The starting design is a 79-residue minibinder set against an SCP2 domain-containing protein from Chloroflexota. Every structure and binding outcome described here comes from computation, and none has been measured.

Target sequence: MTTAEIFDAMVQNVNPSAASGLNKTFQWNITGDDPGVYAIKVENGQAELIKGGVEKPDITLTVSDKDWASIVEGKLDPTTAFMTGKIKISGDMMLAMRLQNLFNRPR

Starting binder sequence: QNFNFDYRDPAERRRARHELQIAFLRMLQSGRLEGSEEILREARRHVAAAAEAGEEALERDARAMLRSIREGMERIAAQ

The two are predicted to dock like this:
């Protein structure tokens, strides 16, 4: 899957229960061979993809295309990725705890 | 976690930031405030170092981290 396809799928598969009551914008700076900036605005239990990002996201993750693909596929644990420096995080660190529940659906 | 970084060295400041984030996330995952005063002290050192360096974006990031740490501690204390 391309980086763009990964983010399209994440938005389509957002967990409505986990997204309920959330009004935040998450941003990814994807590096590597298939790079890009993607924001997902979560509001009123729904998610909207904003290609190119936004000016003031609530949290920003910086990660390579290969590492992010591995995380989404369940091949790389996101906590391990963060601990080993594969993911850099800036902004609202409290939101980092919410990410797995928002987008990490079984199958 | 034992914070022993020389903030005069930019590489040391970057490592300190990452270790602070790790310590904070571990605190949130555990739901315990053990070591939280050291985390808070180090977050304040990070803000002071960023302010002294005169890098506005870094200072804004450091202050946001300090705010998040305080919020996390308050939520754990309220449990």
């Amino acid at each position: 899957m391309t980086t763009a396809e990964i983010f399209d799928a994440m938005v389509q598969n957002v967990n409505p229960s986990a997204a309920s009551g959330l009004n935040k914008t998450f941003q990814w700076n994807i590096t590597g061979d298939d790079p890009g900036v993607y924001a997902i605005k979560v509001e009123n239990g729904q998610a909207e993809l904003i290609k190119g990002g936004v000016e003031k996201p609530d949290i920003t993750l910086t990660v390579s295309d290969k590492d992010w693909a591995s995380i989404v596929e369940g091949k790389l644990d996101p906590t391990t990725a963060f601990m080993t420096g594969k993911i850099k995080i800036s902004g609202d660190m409290m939101l980092a705890m919410r990410l797995q529940n928002l987008f990490n659906r079984p199958r | 976690q034992n914070f022993n970084f020389d903030y005069r060295d930019p590489a040391e400041r970057r490592r300190a930031r990452h270790e602070l984030q790790i310590a904070f996330l571990r605190m949130l995952q555990s739901g315990r405030l053990e070591g939280s005063e050291e985390i808070l002290r180090e977050a304040r050192r990070h803000v002071a170092a960023a302010a002294e360096a005169g890098e506005e974006a870094l200072e804004r990031d450091a202050r946001a981290m300090l705010r998040s740490i305080r919020e996390g501690m308050e939520r754990i204390a309220a449990q």

The binder rests mainly on its helix 1. Its Q21, I22, F24, L25, L28 and Q29 cover a nonpolar patch made of target F82, M83, M93, M94 and M97. Binder R17 and Q21 hydrogen-bond to the backbone of target I89, in a strand, while binder H18 lies against target F82 and bonds to the backbone of F82 and M83. On binder helix 3, R75 leans on target M94 and E71 sits near target D92. Each mutant is made from the current lead, initially this design, and compared with it.

## Mutant 1: E71G

Problem: What does E71G, on binder helix 3, do to predicted binding?

Solution: Predicted binding is weaker. Glycine removes a negative charge near the negative target D92, yet the mutant cannot be placed reliably on the target. Glycine may loosen the helix, though the contacts do not establish a cause. The starting design remains the lead.

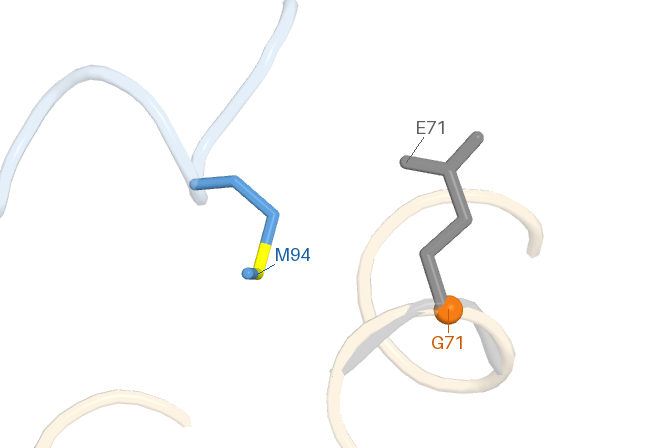
E71G is overlaid on the earlier design's pose near target M94, with the old side chain gray, the new residue orange and the target blue. Dashes in these pictures mark polar contacts in a single prediction; the description keeps to bonds found in a majority of the models.

## Mutant 2: D61P

Problem: How does the binder respond to D61P in helix 3?

Solution: It is predicted to bind more weakly, so D61 stays. The aspartate only grazes target S90 and G91, and the mutant's position is uncertain. Proline lacks the backbone hydrogen used in helical bonding, so the cost probably lies in the binder's own shape.

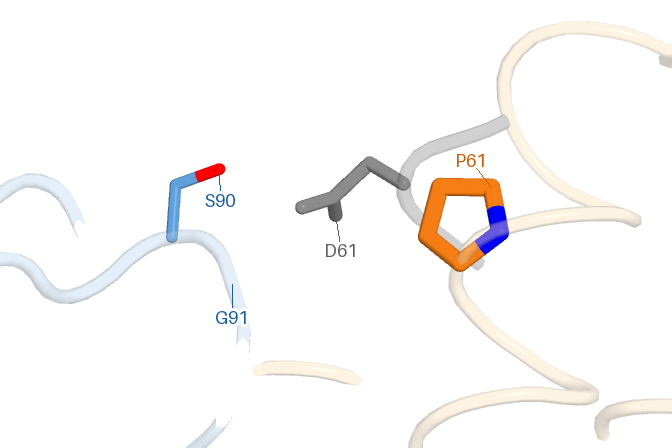
D61P is shown beside target S90 and G91.

## Mutant 3: R26Y and E71M

Problem: What follows from pairing R26Y on helix 1 with E71M on helix 3?

Solution: The pair weakens predicted binding and is dropped. Binder R26 makes only glancing contact with target M83, and E71 lies near target D92. Both mutations replace a charge with a more hydrophobic group, but no dependable complex emerges, and neither can be blamed alone.

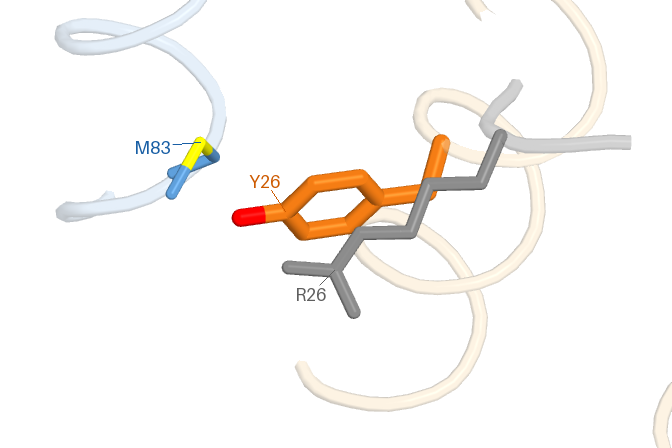
R26Y appears next to target M83.

## Mutant 4: S68F

Problem: How does S68F, an aromatic ring on helix 3, compare with the current lead?

Solution: Its computed binding is weaker, and serine is kept. Binder S68 skims target G91, D92, M93 and M94. The mutant has no well-defined placement, perhaps because a ring needs more room than this close approach allows.

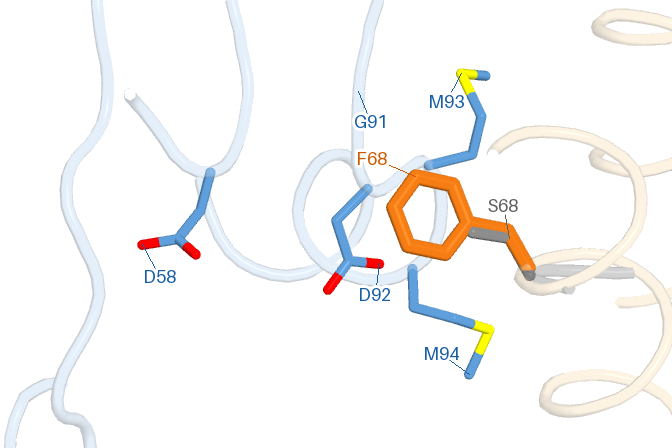
S68F is laid onto the earlier design's pose among target D58, G91, D92, M93 and M94.

## Mutant 5: Q21Y

Problem: What is the effect of Q21Y on helix 1?

Solution: Predicted binding weakens, leaving the lead unchanged. Binder Q21 rests against target F82 and M93 while hydrogen-bonding to the I89 backbone. Tyrosine probably cannot reproduce that combination of fit and bonding, although its own contacts are too uncertain to read.

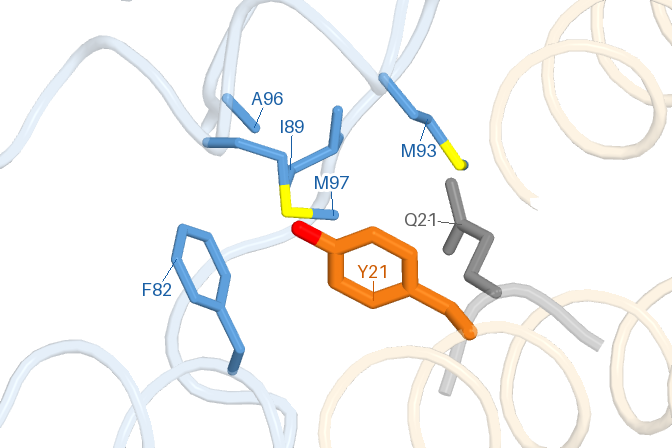
Q21Y is drawn with target F82, I89, M93, A96 and M97.

## Mutant 6: L25D

Problem: What happens when L25D puts an acid on helix 1?

Solution: The mutant is expected to bind more weakly and is set aside. Binder L25 nestles among target F82, M93 and M97, whereas the aspartate version finds no convincing position. Burying a charge among these oily side chains would likely cost it water without supplying a partner.

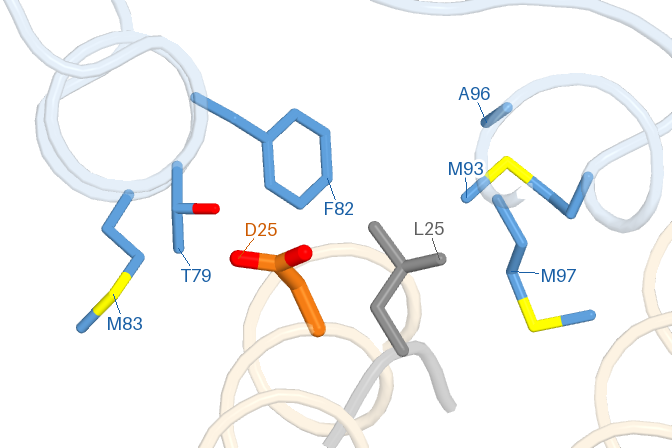
L25D faces target T79, F82, M83, M93, A96 and M97.

## Mutant 7: H18L and F24M

Problem: How do H18L and F24M, both on helix 1, fare together?

Solution: Modelled binding is weaker, and neither is carried forward. Leucine cannot make the side-chain hydrogen bonds from binder H18 to the backbone of target F82 and M83, and methionine replaces the ring covering target M93 and M94. With the complex unresolved, either change could be responsible.

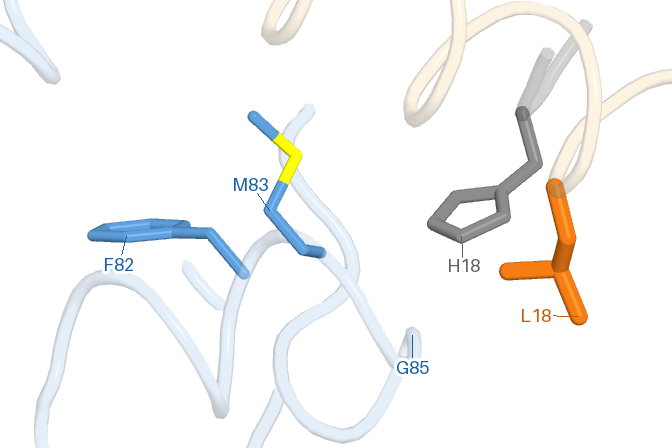
H18L is seen with target F82, M83 and G85.

## Mutant 8: F24D

Problem: What does F24D do on its own?

Solution: It gives weaker predicted binding, so F24 remains. The binder's ring lies across target M93 and M94, and the mutant yields no trustworthy arrangement. Methionines pack well against aromatic faces, so a short, charged aspartate is plausibly a poor substitute.

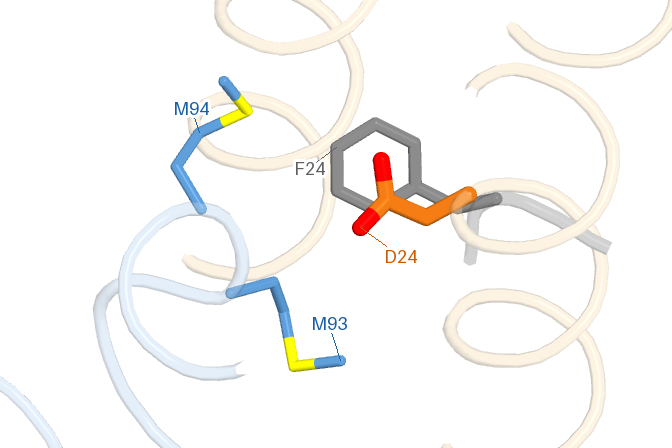
F24D is superimposed on the earlier design's pose beside target M93 and M94.

## Mutant 9: L25I and R75E

Problem: What comes of combining L25I on helix 1 with R75E on helix 3?

Solution: Predicted binding is stronger, and this mutant becomes the current lead. Binder I25 keeps leucine's contacts with target M93 and M97 but trades F82 for M83, and binder I22 also leaves F82. Binder E75 merely brushes target M94, where arginine lay against it. Isoleucine may seat the helix differently, but the gain cannot be assigned to either mutation.

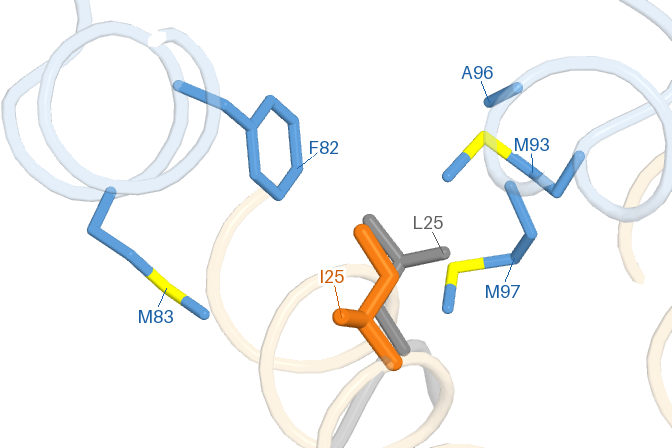
L25I sits among target F82, M83, M93, A96 and M97.

## Mutant 10: Q21M

Problem: How does Q21M, a swap of similar size, affect the new lead?

Solution: Predicted binding is far weaker, and glutamine stays. Methionine could in principle cover target F82 and M93, but it lacks the amide that bonds to the target's I89 backbone, and the mutant has no reliable placement. Together with Q21Y, this suggests that a precisely positioned polar group matters here.

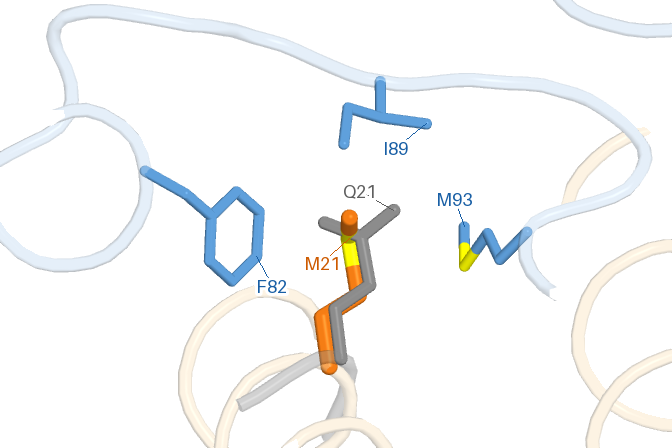
Q21M is shown with target F82, I89 and M93.

## Mutant 11: H18V and I22E

Problem: Where do H18V and I22E, about a helical turn apart, leave the binder?

Solution: They leave it with much weaker computed binding and are discarded. Valine gives up the hydrogen bonds from binder H18 to the backbone of target F82 and M83, while glutamate puts a charge where binder I22 meets M83. Either could hurt, and the mutant's position is too uncertain to tell which.

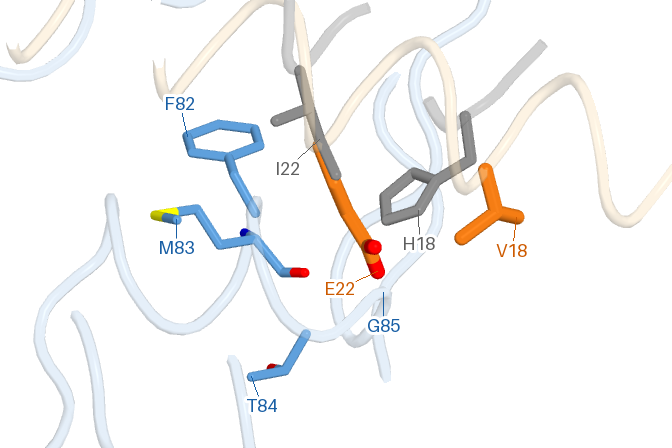
H18V and I22E appear alongside target F82, M83, T84 and G85.

## Mutant 12: R17T and G72W

Problem: What results from R17T on helix 1 together with G72W on helix 3?

Solution: Predicted binding is about the same, so the lead stands. Threonine loses the bond from binder R17 to the target's I89 backbone, while tryptophan settles on target M94, which glycine scarcely reached. Elsewhere, binder D61 gains packing and a hydrogen bond with target S90, and binder M65 meets target M93. Binder H18 loses its bond to target F82, and binder L28 leaves target M94. Gains on helix 3 may offset losses on helix 1.

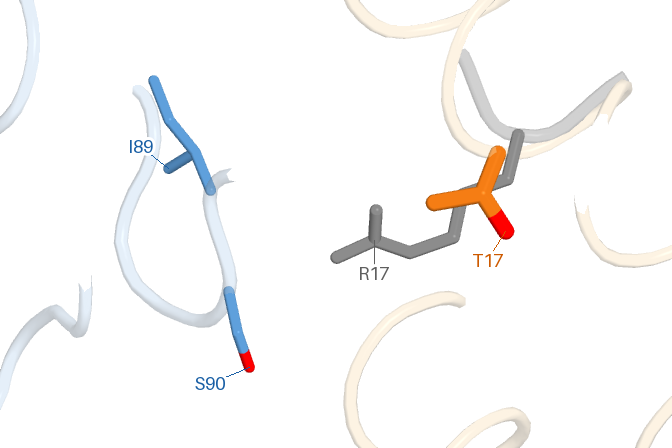
R17T is pictured near target I89 and S90.

## Mutant 13: I25F

Problem: Does I25F shift predicted binding either way?

Solution: It makes little difference, and I25 is retained. The ring contacts target F82 and M97, where isoleucine contacts M83, M93 and M97. Binder I22 regains target F82, and binder E75 closes on target M94. The patch seems to accept either hydrophobic shape.

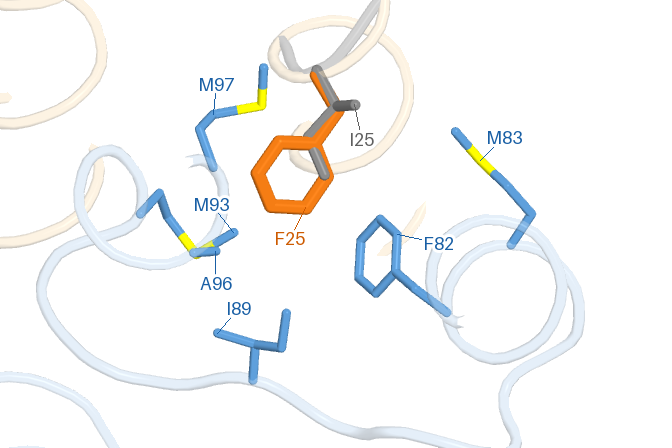
I25F is surrounded by target F82, M83, I89, M93, A96 and M97.

## Mutant 14: L28V

Problem: What does shortening a helix 1 side chain with L28V do?

Solution: Predicted binding becomes far stronger, making this the current lead. Leucine touches target M94 and M97, but valine touches only M97. Binder F24 now reaches target M97, binder R17 lies against target S90, and binder Q29 hydrogen-bonds to target T79, although binder H18 loses its bonds to the target backbone. The smaller side chain may let the whole helix settle more favorably.

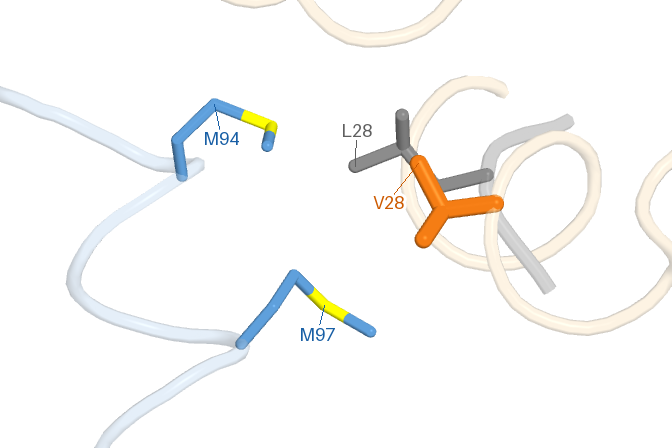
L28V is drawn beside target M94 and M97.

## Mutant 15: I25M

Problem: How does this lead respond to I25M?

Solution: Its modelled binding weakens, so isoleucine stays. In the current lead, binder I25 contacts target F82, M83, M93 and M97. Methionine loses M83, and the bond between binder Q29 and target T79 disappears. A flexible chain may fill this spot less firmly than isoleucine or phenylalanine.

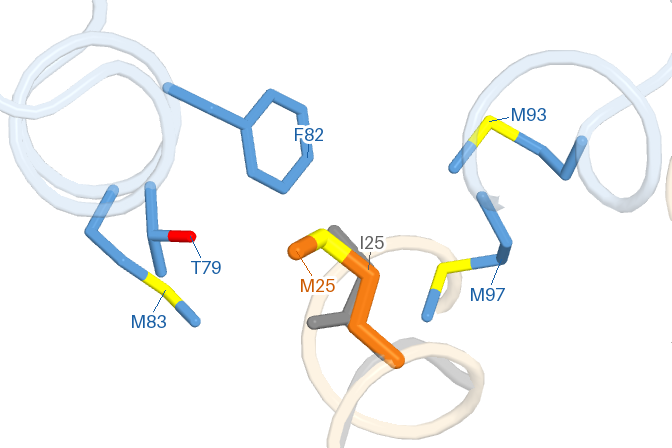
I25M is shown against target T79, F82, M83, M93 and M97.

## Mutant 16: M65L

Problem: What is the outcome of M65L on helix 3?

Solution: Stronger predicted binding makes this mutant the current lead. Both side chains rest on target M93, so the contacts do not explain the gain, though leucine may lose less freedom on binding. The bond from binder Q29 to target T79 vanishes here too, suggesting that it is dispensable.

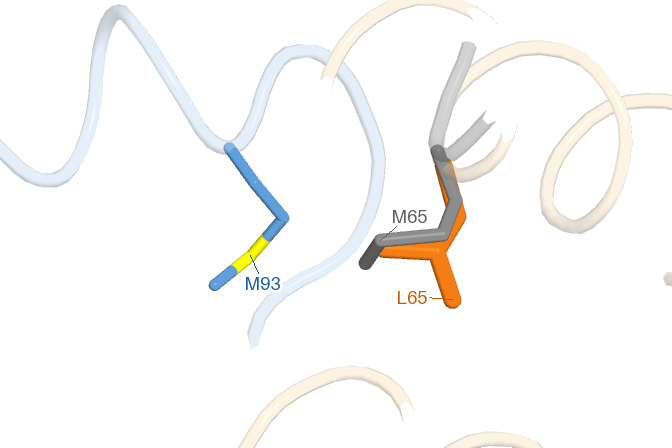
M65L appears with target M93.

## Mutant 17: H18Y

Problem: What happens when H18Y exchanges one ring for another on helix 1?

Solution: Binding is predicted to be far weaker, and histidine is kept. In the current lead, binder H18 lies against target F82. Tyrosine gives up that packing and hydrogen-bonds to the backbone of target M83 instead. Histidine's fit against F82 may matter more than a backbone bond.

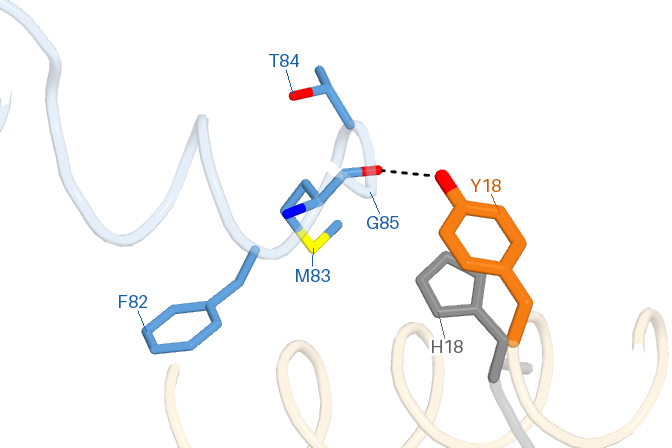
H18Y is seen beside target F82, M83, T84 and G85.

## Mutant 18: E71R and E75M

Problem: How do E71R and E75M, both on helix 3, compare with the current lead?

Solution: Predicted binding is essentially unchanged, and neither is adopted. Binder R71 keeps the glutamate's contact with target M94 and removes the like charge near target D92. Binder M75 presses on M94, which E75 hardly reaches. These changes look helpful, so the contacts leave the flat result unexplained.

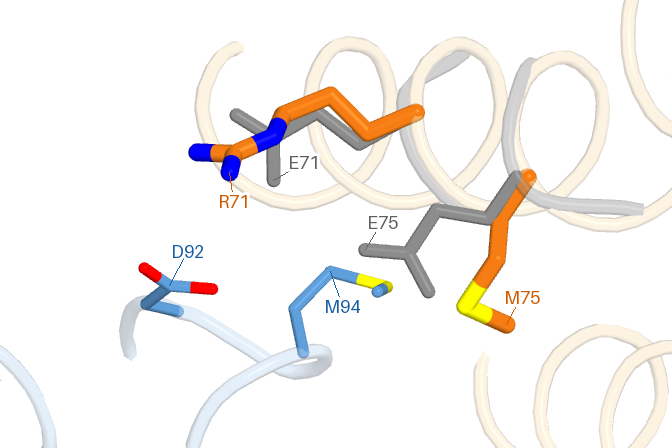
E71R and E75M are shown with target D92 and M94.

## What the target wants

The best design overall is mutant 16, which carries L25I, L28V, M65L and R75E. Its predicted binding is far stronger than that of the start, and its interface is modelled with confidence.

Final binder sequence: QNFNFDYRDPAERRRARHELQIAFIRMVQSGRLEGSEEILREARRHVAAAAEAGEEALERDARALLRSIREGMEEIAAQ

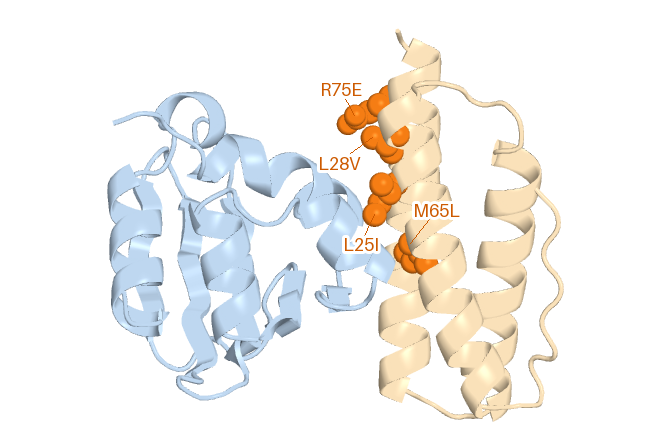
The whole final complex is shown with the target pale blue, the binder pale orange and the side chains that differ from the start as orange spheres.

The predictions favor a helix that covers the target's methionine-rich patch with well-fitted nonpolar side chains. Binder F24 spans target M93, M94 and M97, binder I22 covers target M83, and binder I25 sits among target F82, M83, M93 and M97. At binder position 25, phenylalanine does about as well as isoleucine where tested, and methionine does worse. Valine is strongly preferred to leucine at position 28.

Beside that patch, the predictions favor keeping binder Q21, which joins R17 in bonding to the backbone of target I89, and binder H18, against target F82. Helix 3 adds support, with binder L65 and the small S68 on target M93, and binder D61 and A64 on target S90 and G91.

They disfavor acids at binder positions 24 and 25, tyrosine at 18 or 21, methionine at 21, a bulky ring at 68, proline at 61 and glycine at 71. No mutant that removes the like charge near target D92 improves predicted binding, so fit against the nonpolar patch appears to be the higher priority.